Researcher: The target is a PRD domain-containing protein from Avibacterium.

Target sequence: MRLQQQLTFLLQRKLIDEEIVQWMLHIRDHLHTQWHADVESPQVFMLFNHFAMALGRIKRGYAAHPLAQEILAEMQSAVVFPQVFQRHIELMQLIPLAIPDSEQTHFMANIYALSLSQPQILD

Starting antibody Fv, numbered sequentially along each chain: VH: EVQLVESGGGLVQPGGSLRLSCAASGFNFSDRGLSWVRQAPGKGLEWVSVIIAFDSTYYADSVKGRFTISRHNSKNTLYLQMNSLRAEDTAVYYCARGRSLMDVWGQGTTVTVSS VL: DIVMTQSPSFLSASVGDRVTITCRASQGINYFFLAWYQQKPGKAPKLLIYAANLLQSGVPSRFSGSGSGTEFTLTISSLQPEDFATYYCQQGDYVQPPTFGQGTKLEIK

The predicted pose of the binder on its target:
Amino acid sequence: MRLQQQLTFLLQRKLIDEEIVQWMLHIRDHLHTQWHADVESPQVFMLFNHFAMALGRIKRGYAAHPLAQEILAEMQSAVVFPQVFQRHIELMQLIPLAIPDSEQTHFMANIYALSLSQPQILD
Amino acid sequence: EVQLVESGGGLVQPGGSLRLSCAASGFNFSDRGLSWVRQAPGKGLEWVSVIIAFDSTYYADSVKGRFTISRHNSKNTLYLQMNSLRAEDTAVYYCARGRSLMDVWGQGTTVTVSS
Amino acid sequence: DIVMTQSPSFLSASVGDRVTITCRASQGINYFFLAWYQQKPGKAPKLLIYAANLLQSGVPSRFSGSGSGTEFTLTISSLQPEDFATYYCQQGDYVQPPTFGQGTKLEIK
């Protein structure tokens, strides 16, 4: 499923707005050119869907509860966590929206999950 | 290697204006947050401003309305336009890469506001 | 704004000593966004520690960080002559403006 089709669907259902569409397309280009991600993969598509939905939620004034502590602890103990954190910091500079701490735990978890299937994004 | 080099500091009278520049190299300039941080003589560090993606800008309350952060992505250059300068703006001004974590710093450029 | 308060403001110690610097936040912060910087006289600050406890590349392993909530520490396990500097903590969680502690000046005896 193409990212543009999914973003159009979310836009039509008013789950996201045009700004989020532009941010997501920029994030896709960044992952492709800077992280060398396979942005046509199902894993990246799922990550994009989660990010778009989260940004829509945040713009409406809601925040998800933080990631469960056990999952946070596992991620934080991973050998690659410093690299995952650096990618998260990089991603946050692409999004001109204040992202609550609880939502940032989910963004980091999605980057971590992607790195398990596409470890080159951490190179 | 990643480098940031500030320029444009100098002596200026209260109420005057000055534009600082920061030349960047060694990274994707347009996709990184870029900050100005200042340090008054004998004082600690004070964040001034940041520019991030889509040219979204944020300012410390102490400089809002007087300072304007901007950049020219094809020149890899960050700017700080400082207007209506006051004596308390006297400081070394650093450019730094990042918004919440400043992992690369320039050498600083000195601004002195004095009559 | 979140006020960051460091203690002590001045510290004098001998080479080989274990040194601890404390940083307290005026409200709870996410330790992911707690950083420590070293600044030598006449030089720019240099990032030492990020996410409260992760060492920046090239930082000697004698530096370590810990803490959560409102209290954070920087520890130098065996002080070296080149560690003479001022140390700053900083928070910046993308919601609040970044703020720095007032600094801790470390002097070597």

Modeller: All structures and binding effects here are predictions from computer models, not measurements.

Researcher: The first variant pairs light-chain F32L and F33L in CDR-L1. F32 rests against target Q76, F81, F85 and M108, and F33 against target Q104. What happens?

Modeller: The pair is predicted to boost binding and becomes the best design so far. L32 keeps target F81, F85 and M108 but leaves Q76, while L33 only grazes target D101 and Q104. Leucine may fit that hydrophobic patch more comfortably, though neither replacement can be credited alone.

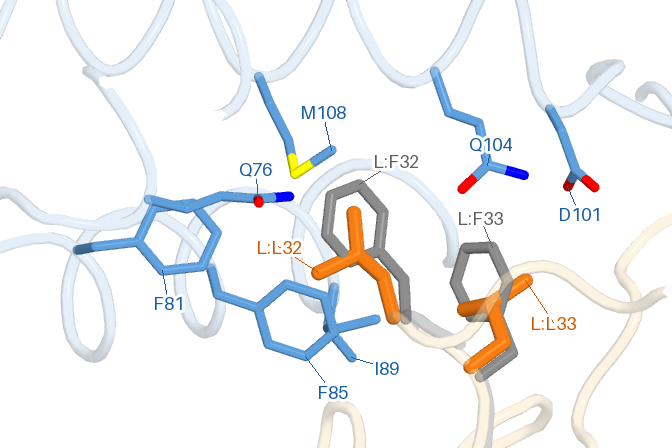
Light-chain F32L and F33L near target F81, F85, Q104 and M108, with old side chains gray, new ones orange and target residues blue. In every panel, a dashed line is a polar contact in that particular model; the text goes by what most predictions agree on, which may be fewer bonds.

Researcher: What about light-chain Y94R in CDR-L3? The tyrosine hydrogen-bonds to the backbone of target M92 and I95 and lies against M92, A98 and I99.

Modeller: It is predicted to diminish binding, so Y94 stays. Arginine loses those bonds and merely brushes target A98, I99 and Q104. A flexible, charged side chain probably covers this largely nonpolar surface less well than a ring.

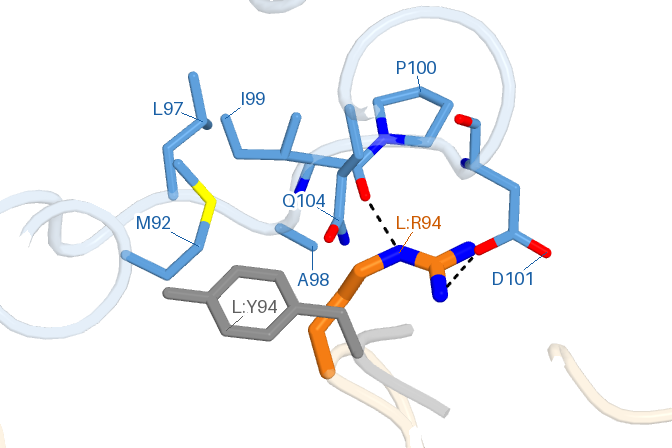
Light-chain Y94R near target M92, A98, I99 and Q104.

Researcher: Take light-chain Y94L at that same site, with heavy-chain D31K and R32Y. D31 hydrogen-bonds to target H26 and H30 and touches L94, while R32 skims target E90 and Q93.

Modeller: This combination is predicted to diminish binding sharply and is dropped. No reliable bound arrangement emerges, so there are no new contacts to read. Removing hydrogen-bonding side chains from both chains at once could be responsible.

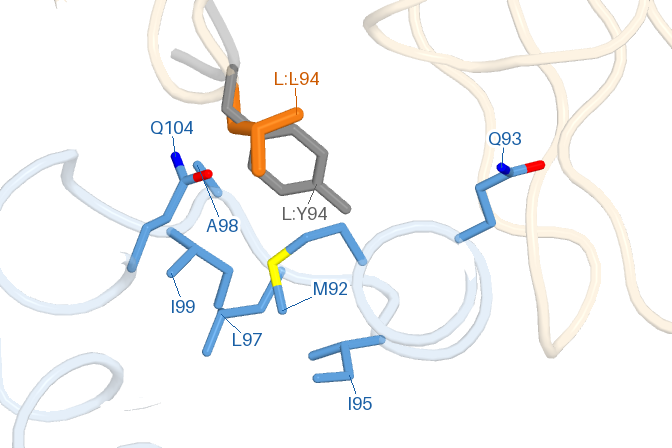
Light-chain Y94L near target M92, I95, A98 and I99.

Researcher: Next come heavy-chain G33D with light-chain L32V and Y50R. The G33 backbone hydrogen-bonds to target Q93, L32 sits on target F81, F85 and M108, and the framework residue Y50 leans on target F85.

Modeller: Together they are predicted to diminish binding greatly, and none is kept. The antibody has no dependable placement. Two new charges and a shorter hydrophobic side chain all arrive at contact sites, and this variant cannot separate their effects.

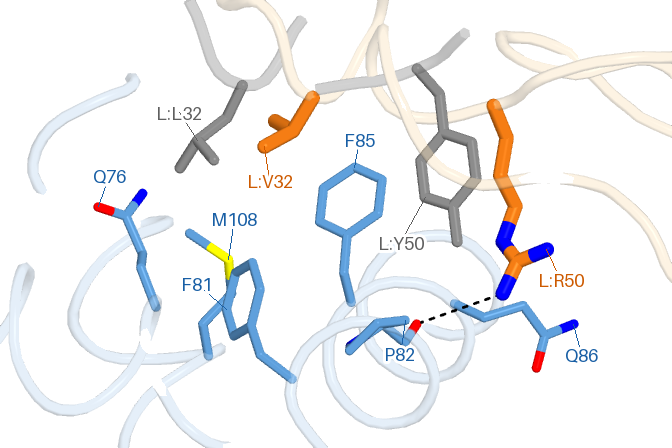
Light-chain L32V and Y50R near target F81, F85 and M108.

Researcher: Suppose light-chain Y50R and Y94L, at the sites just described, join light-chain N30M. N30 touches and hydrogen-bonds to target D101.

Modeller: Again the variant is predicted to diminish binding severely, and it is set aside. Its position on the target is uncertain. Methionine cannot replace asparagine's hydrogen bond, and two aromatic contacts are changed as well, so the cost may be shared.

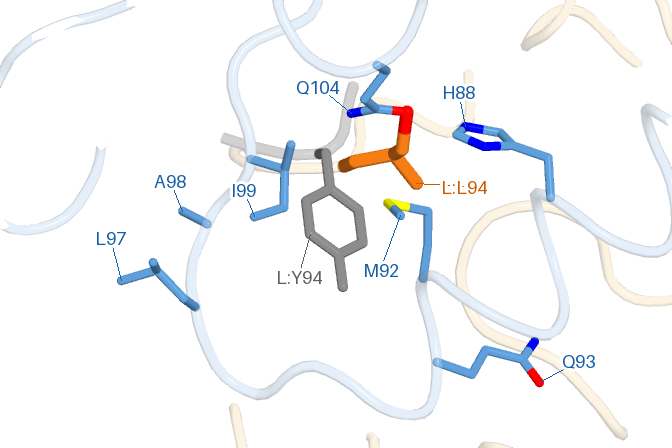
Light-chain Y94L near target M92, A98 and I99.

Researcher: How does light-chain D93S fare? The aspartate lies close to target D101, which carries the same charge.

Modeller: It is predicted to boost binding, giving a new best design so far. Serine makes no lasting target contact, so the likely benefit is relief from charge repulsion. Heavy-chain R99 also gains hydrogen bonds to the backbone of target M92 and I95, which may contribute.

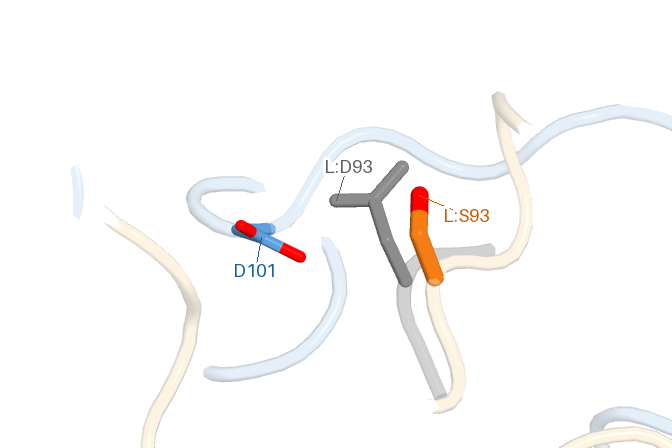
Light-chain D93S near target D101.

Researcher: And heavy-chain G33D by itself, where the glycine backbone bonds to target Q93?

Modeller: That replacement alone is predicted to diminish binding drastically, so glycine stays. No credible complex forms in the model. With the backbone so close to the target, there is probably little room to bury a carboxylate. This could suffice to explain the earlier variant containing G33D.

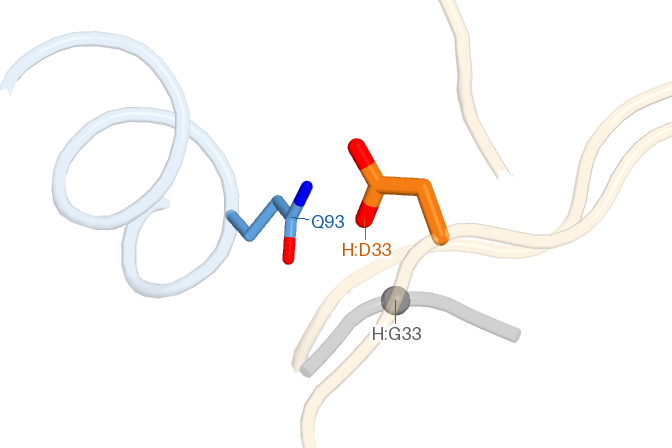
Heavy-chain G33D near target Q93.

Researcher: Consider heavy-chain G33A at that site, with heavy-chain R99W and light-chain L54F. R99 bonds to the backbone of target M92 and I95, and L54 nestles against target F81 and P82.

Modeller: The set is predicted to diminish binding and is not carried forward. A33 keeps the backbone bond and presses against target Q93, F54 keeps leucine's partners, and light-chain Y31 now rests on target Q76. W99, however, loses both bonds and hardly reaches target M92. That loss may matter, but so may the extra bulk at the other sites.

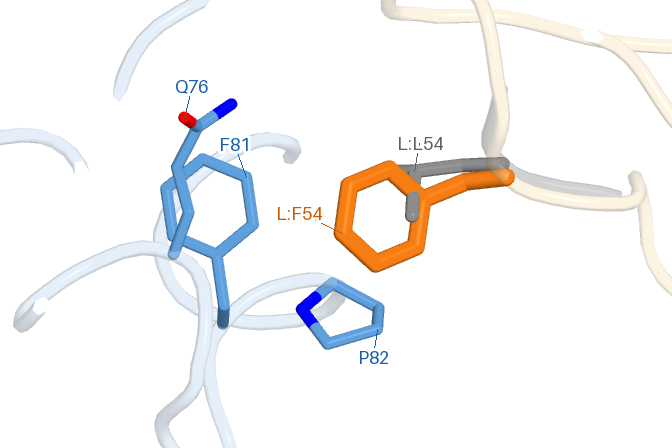
Light-chain L54F near target Q76, F81 and P82.

Researcher: What does light-chain Y50R do alone, given that the tyrosine leans on target F85?

Modeller: It is predicted to diminish binding, and Y50 remains. Arginine still lies on target F85, and contacts even appear between heavy-chain S56, R99 and L101 and target P96, L97 and F85, respectively. The contacts therefore don't explain the decline, although an aromatic ring may simply be the better partner for F85.

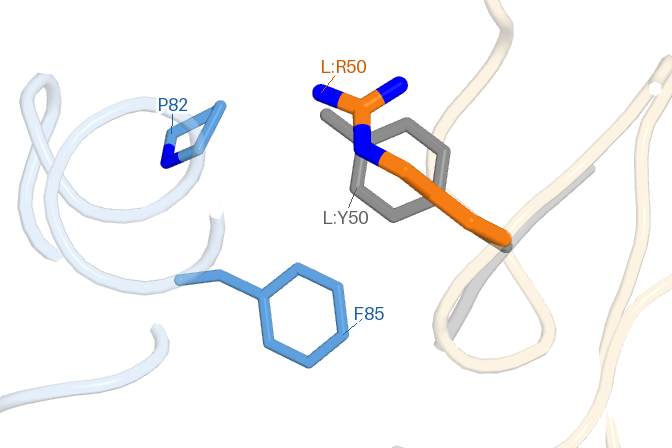
Light-chain Y50R near target P82 and F85.

Researcher: Now light-chain L54D, replacing the CDR-L2 leucine that touches target F81 and P82.

Modeller: This is predicted to diminish binding steeply, so leucine is retained. D54 still touches target F81 and hydrogen-bonds to target Q76, as do light-chain A51 and N53. But it leaves P82, and light-chain L32 loses F81. New polar bonds apparently cannot pay for putting a charge on a hydrophobic patch.

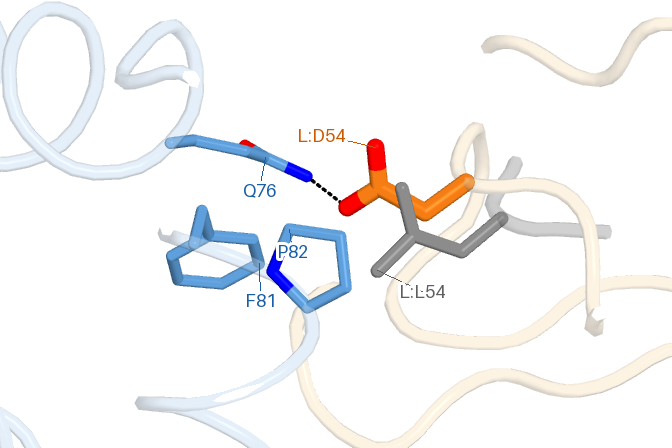
Light-chain L54D near target Q76, F81 and P82.

Researcher: What of heavy-chain R32K with light-chain Y31K? R32 skims target E90 and Q93, and Y31 hydrogen-bonds to target Q76.

Modeller: Predicted binding is essentially unchanged, and the best design so far stands. K32 keeps the charge and the same faint contacts, while K31 gives up the bond and just grazes target Q76. That bond seems dispensable.

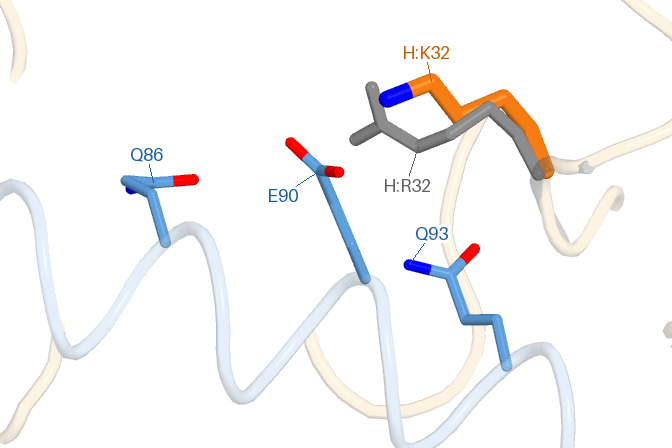
Heavy-chain R32K near target Q86, E90 and Q93.

Researcher: Another variant combines heavy-chain M102F with light-chain Y31D and L33F. M102 has no stable target contact, Y31 bonds to target Q76, and L33 brushes target D101 and Q104.

Modeller: It is predicted to boost binding and becomes the best design so far. The restored F33 lies against target F85, I89 and Q104, while neither F102 nor D31 holds a target contact. Heavy-chain R99 loses its bonds to the target backbone, so those appear inessential, and light-chain Y94 leaves target Q104. The ring's broader packing is a plausible explanation, but indirect effects of the other replacements remain possible.

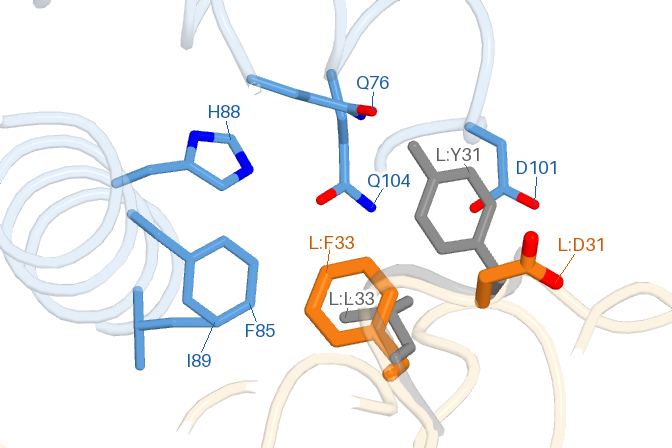
Light-chain L33F and Y31D near target Q76, F85, I89 and Q104.

Researcher: Does heavy-chain S56A change anything? The serine only just reaches target P96.

Modeller: It is predicted to leave binding about the same and is not adopted. Alanine settles against target P96, but so small a nonpolar contact probably adds little.

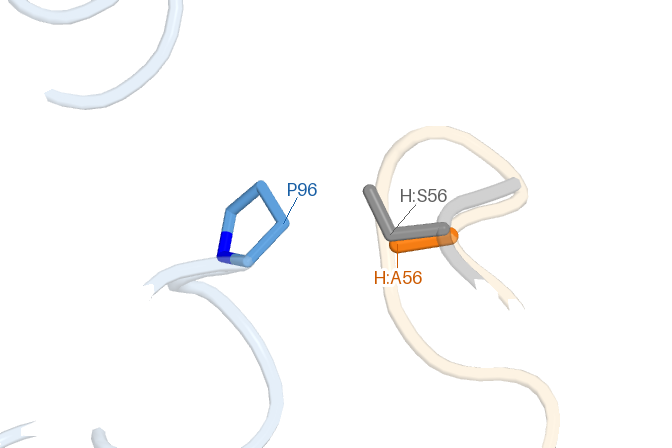
Heavy-chain S56A near target P96.

Researcher: And heavy-chain F54L in CDR-H2? The phenylalanine touches target Q22, W23, H26 and P96.

Modeller: The replacement is predicted to diminish binding, so F54 stays. Leucine retains only target W23, and light-chain Y50 loses its contact with target Q86. A broad ring seems necessary to span the target's helix and the loop bearing P96.

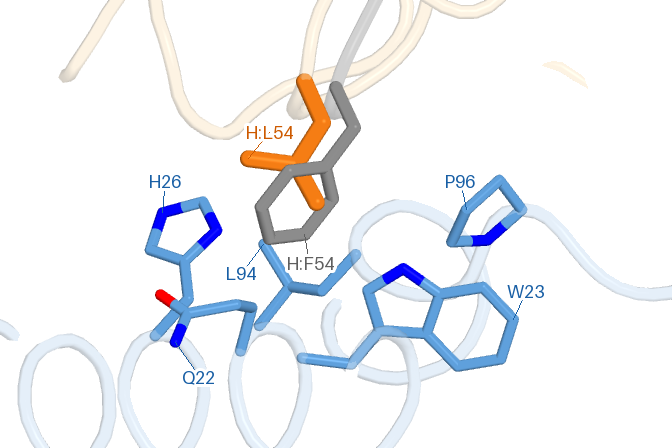
Heavy-chain F54L near target Q22, W23, H26 and P96.

Researcher: Take heavy-chain F54M at that site, plus heavy-chain D31L and Y58H. D31 bonds to target H26 and H30 and touches L94, and Y58 skims target P96 and L97.

Modeller: These are predicted to diminish binding heavily and are discarded. L31 touches target H30 and Q34 without hydrogen bonds, M54 keeps only target W23, and H58 grazes target P96. Light-chain N30 also loses its bond to target D101. Losing the histidine bonds probably compounds the loss of the ring, though their shares are unknown.

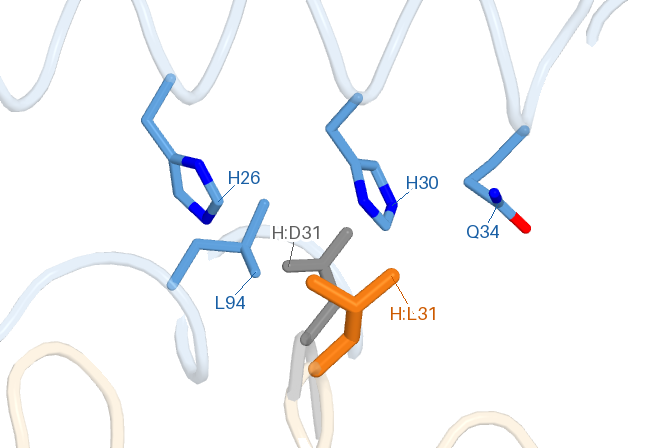
Heavy-chain D31L near target H26, H30, Q34 and L94.

Researcher: What about heavy-chain G33R and I52V with light-chain Y94M? G33 has its backbone bond to target Q93, I52 rests on target P96, and Y94 now rests on target M92.

Modeller: The variant is predicted to diminish binding by a wide margin and is not kept. R33 holds target Q93 and adds bonds to the backbone of target M92 and I95, V52 keeps target P96, and M94 leaves M92 for faint contacts nearby. Despite other new contacts, heavy-chain D31 loses target H30, and heavy-chain A53 loses its backbone bond with target Q93. Arginine's bulk may displace these neighbors, but the other replacements could contribute.

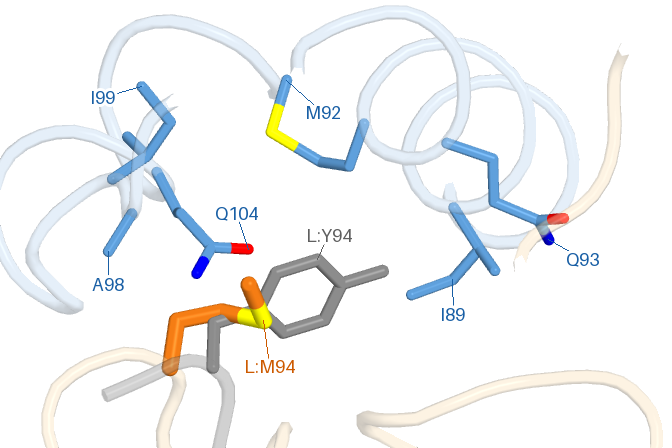
Light-chain Y94M near target M92, A98, I99 and Q104.

Researcher: Which design is best overall?

Modeller: The one carrying heavy-chain M102F and light-chain Y31D, F32L and D93S, with light-chain F33 restored. It is predicted to boost binding greatly over the start, and its modelled interface is confident.

Final sequence: VH: EVQLVESGGGLVQPGGSLRLSCAASGFNFSDRGLSWVRQAPGKGLEWVSVIIAFDSTYYADSVKGRFTISRHNSKNTLYLQMNSLRAEDTAVYYCARGRSLFDVWGQGTTVTVSS VL: DIVMTQSPSFLSASVGDRVTITCRASQGINDLFLAWYQQKPGKAPKLLIYAANLLQSGVPSRFSGSGSGTEFTLTISSLQPEDFATYYCQQGSYVQPPTFGQGTKLEIK

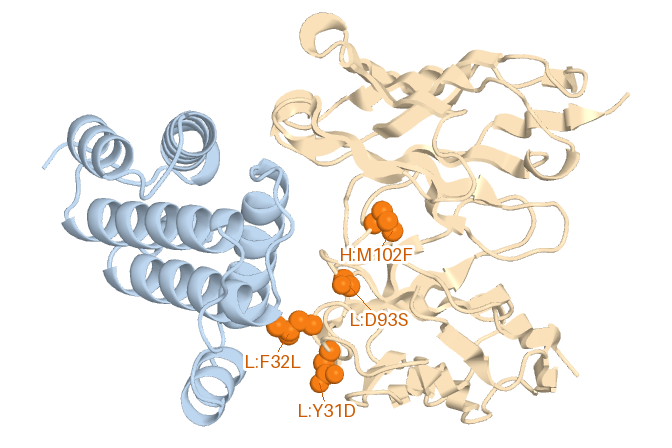
The whole final complex, with the target pale blue, the binder pale orange and side chains that differ from the start as orange spheres.

Researcher: So what does this target want from a binder?

Modeller: On the heavy chain, the predictions favor an aromatic ring at 54 spanning target Q22, W23, H26 and P96, with I52 also on P96. They favor glycine at 33, whose backbone joins that of A53 in bonding to target Q93. D31 supplies hydrogen bonds to target H26 and H30, although it is only ever replaced alongside other residues.

On the light chain, they favor hydrophobic cover for target F81, P82, F85, I89 and M108, provided by L32, F33, Y50, A51 and L54. Y94 suits target M92. Near target D101, neutral polar residues are favored, with N30 bonding to it and S93 avoiding repulsion.

The predictions argue against bulk or charge at heavy-chain 33, a smaller side chain at heavy-chain 54, arginine at light-chain 50 or 94, and aspartate at light-chain 54 or 93. Extra hydrogen bonds are not expected to make up for disturbed hydrophobic packing.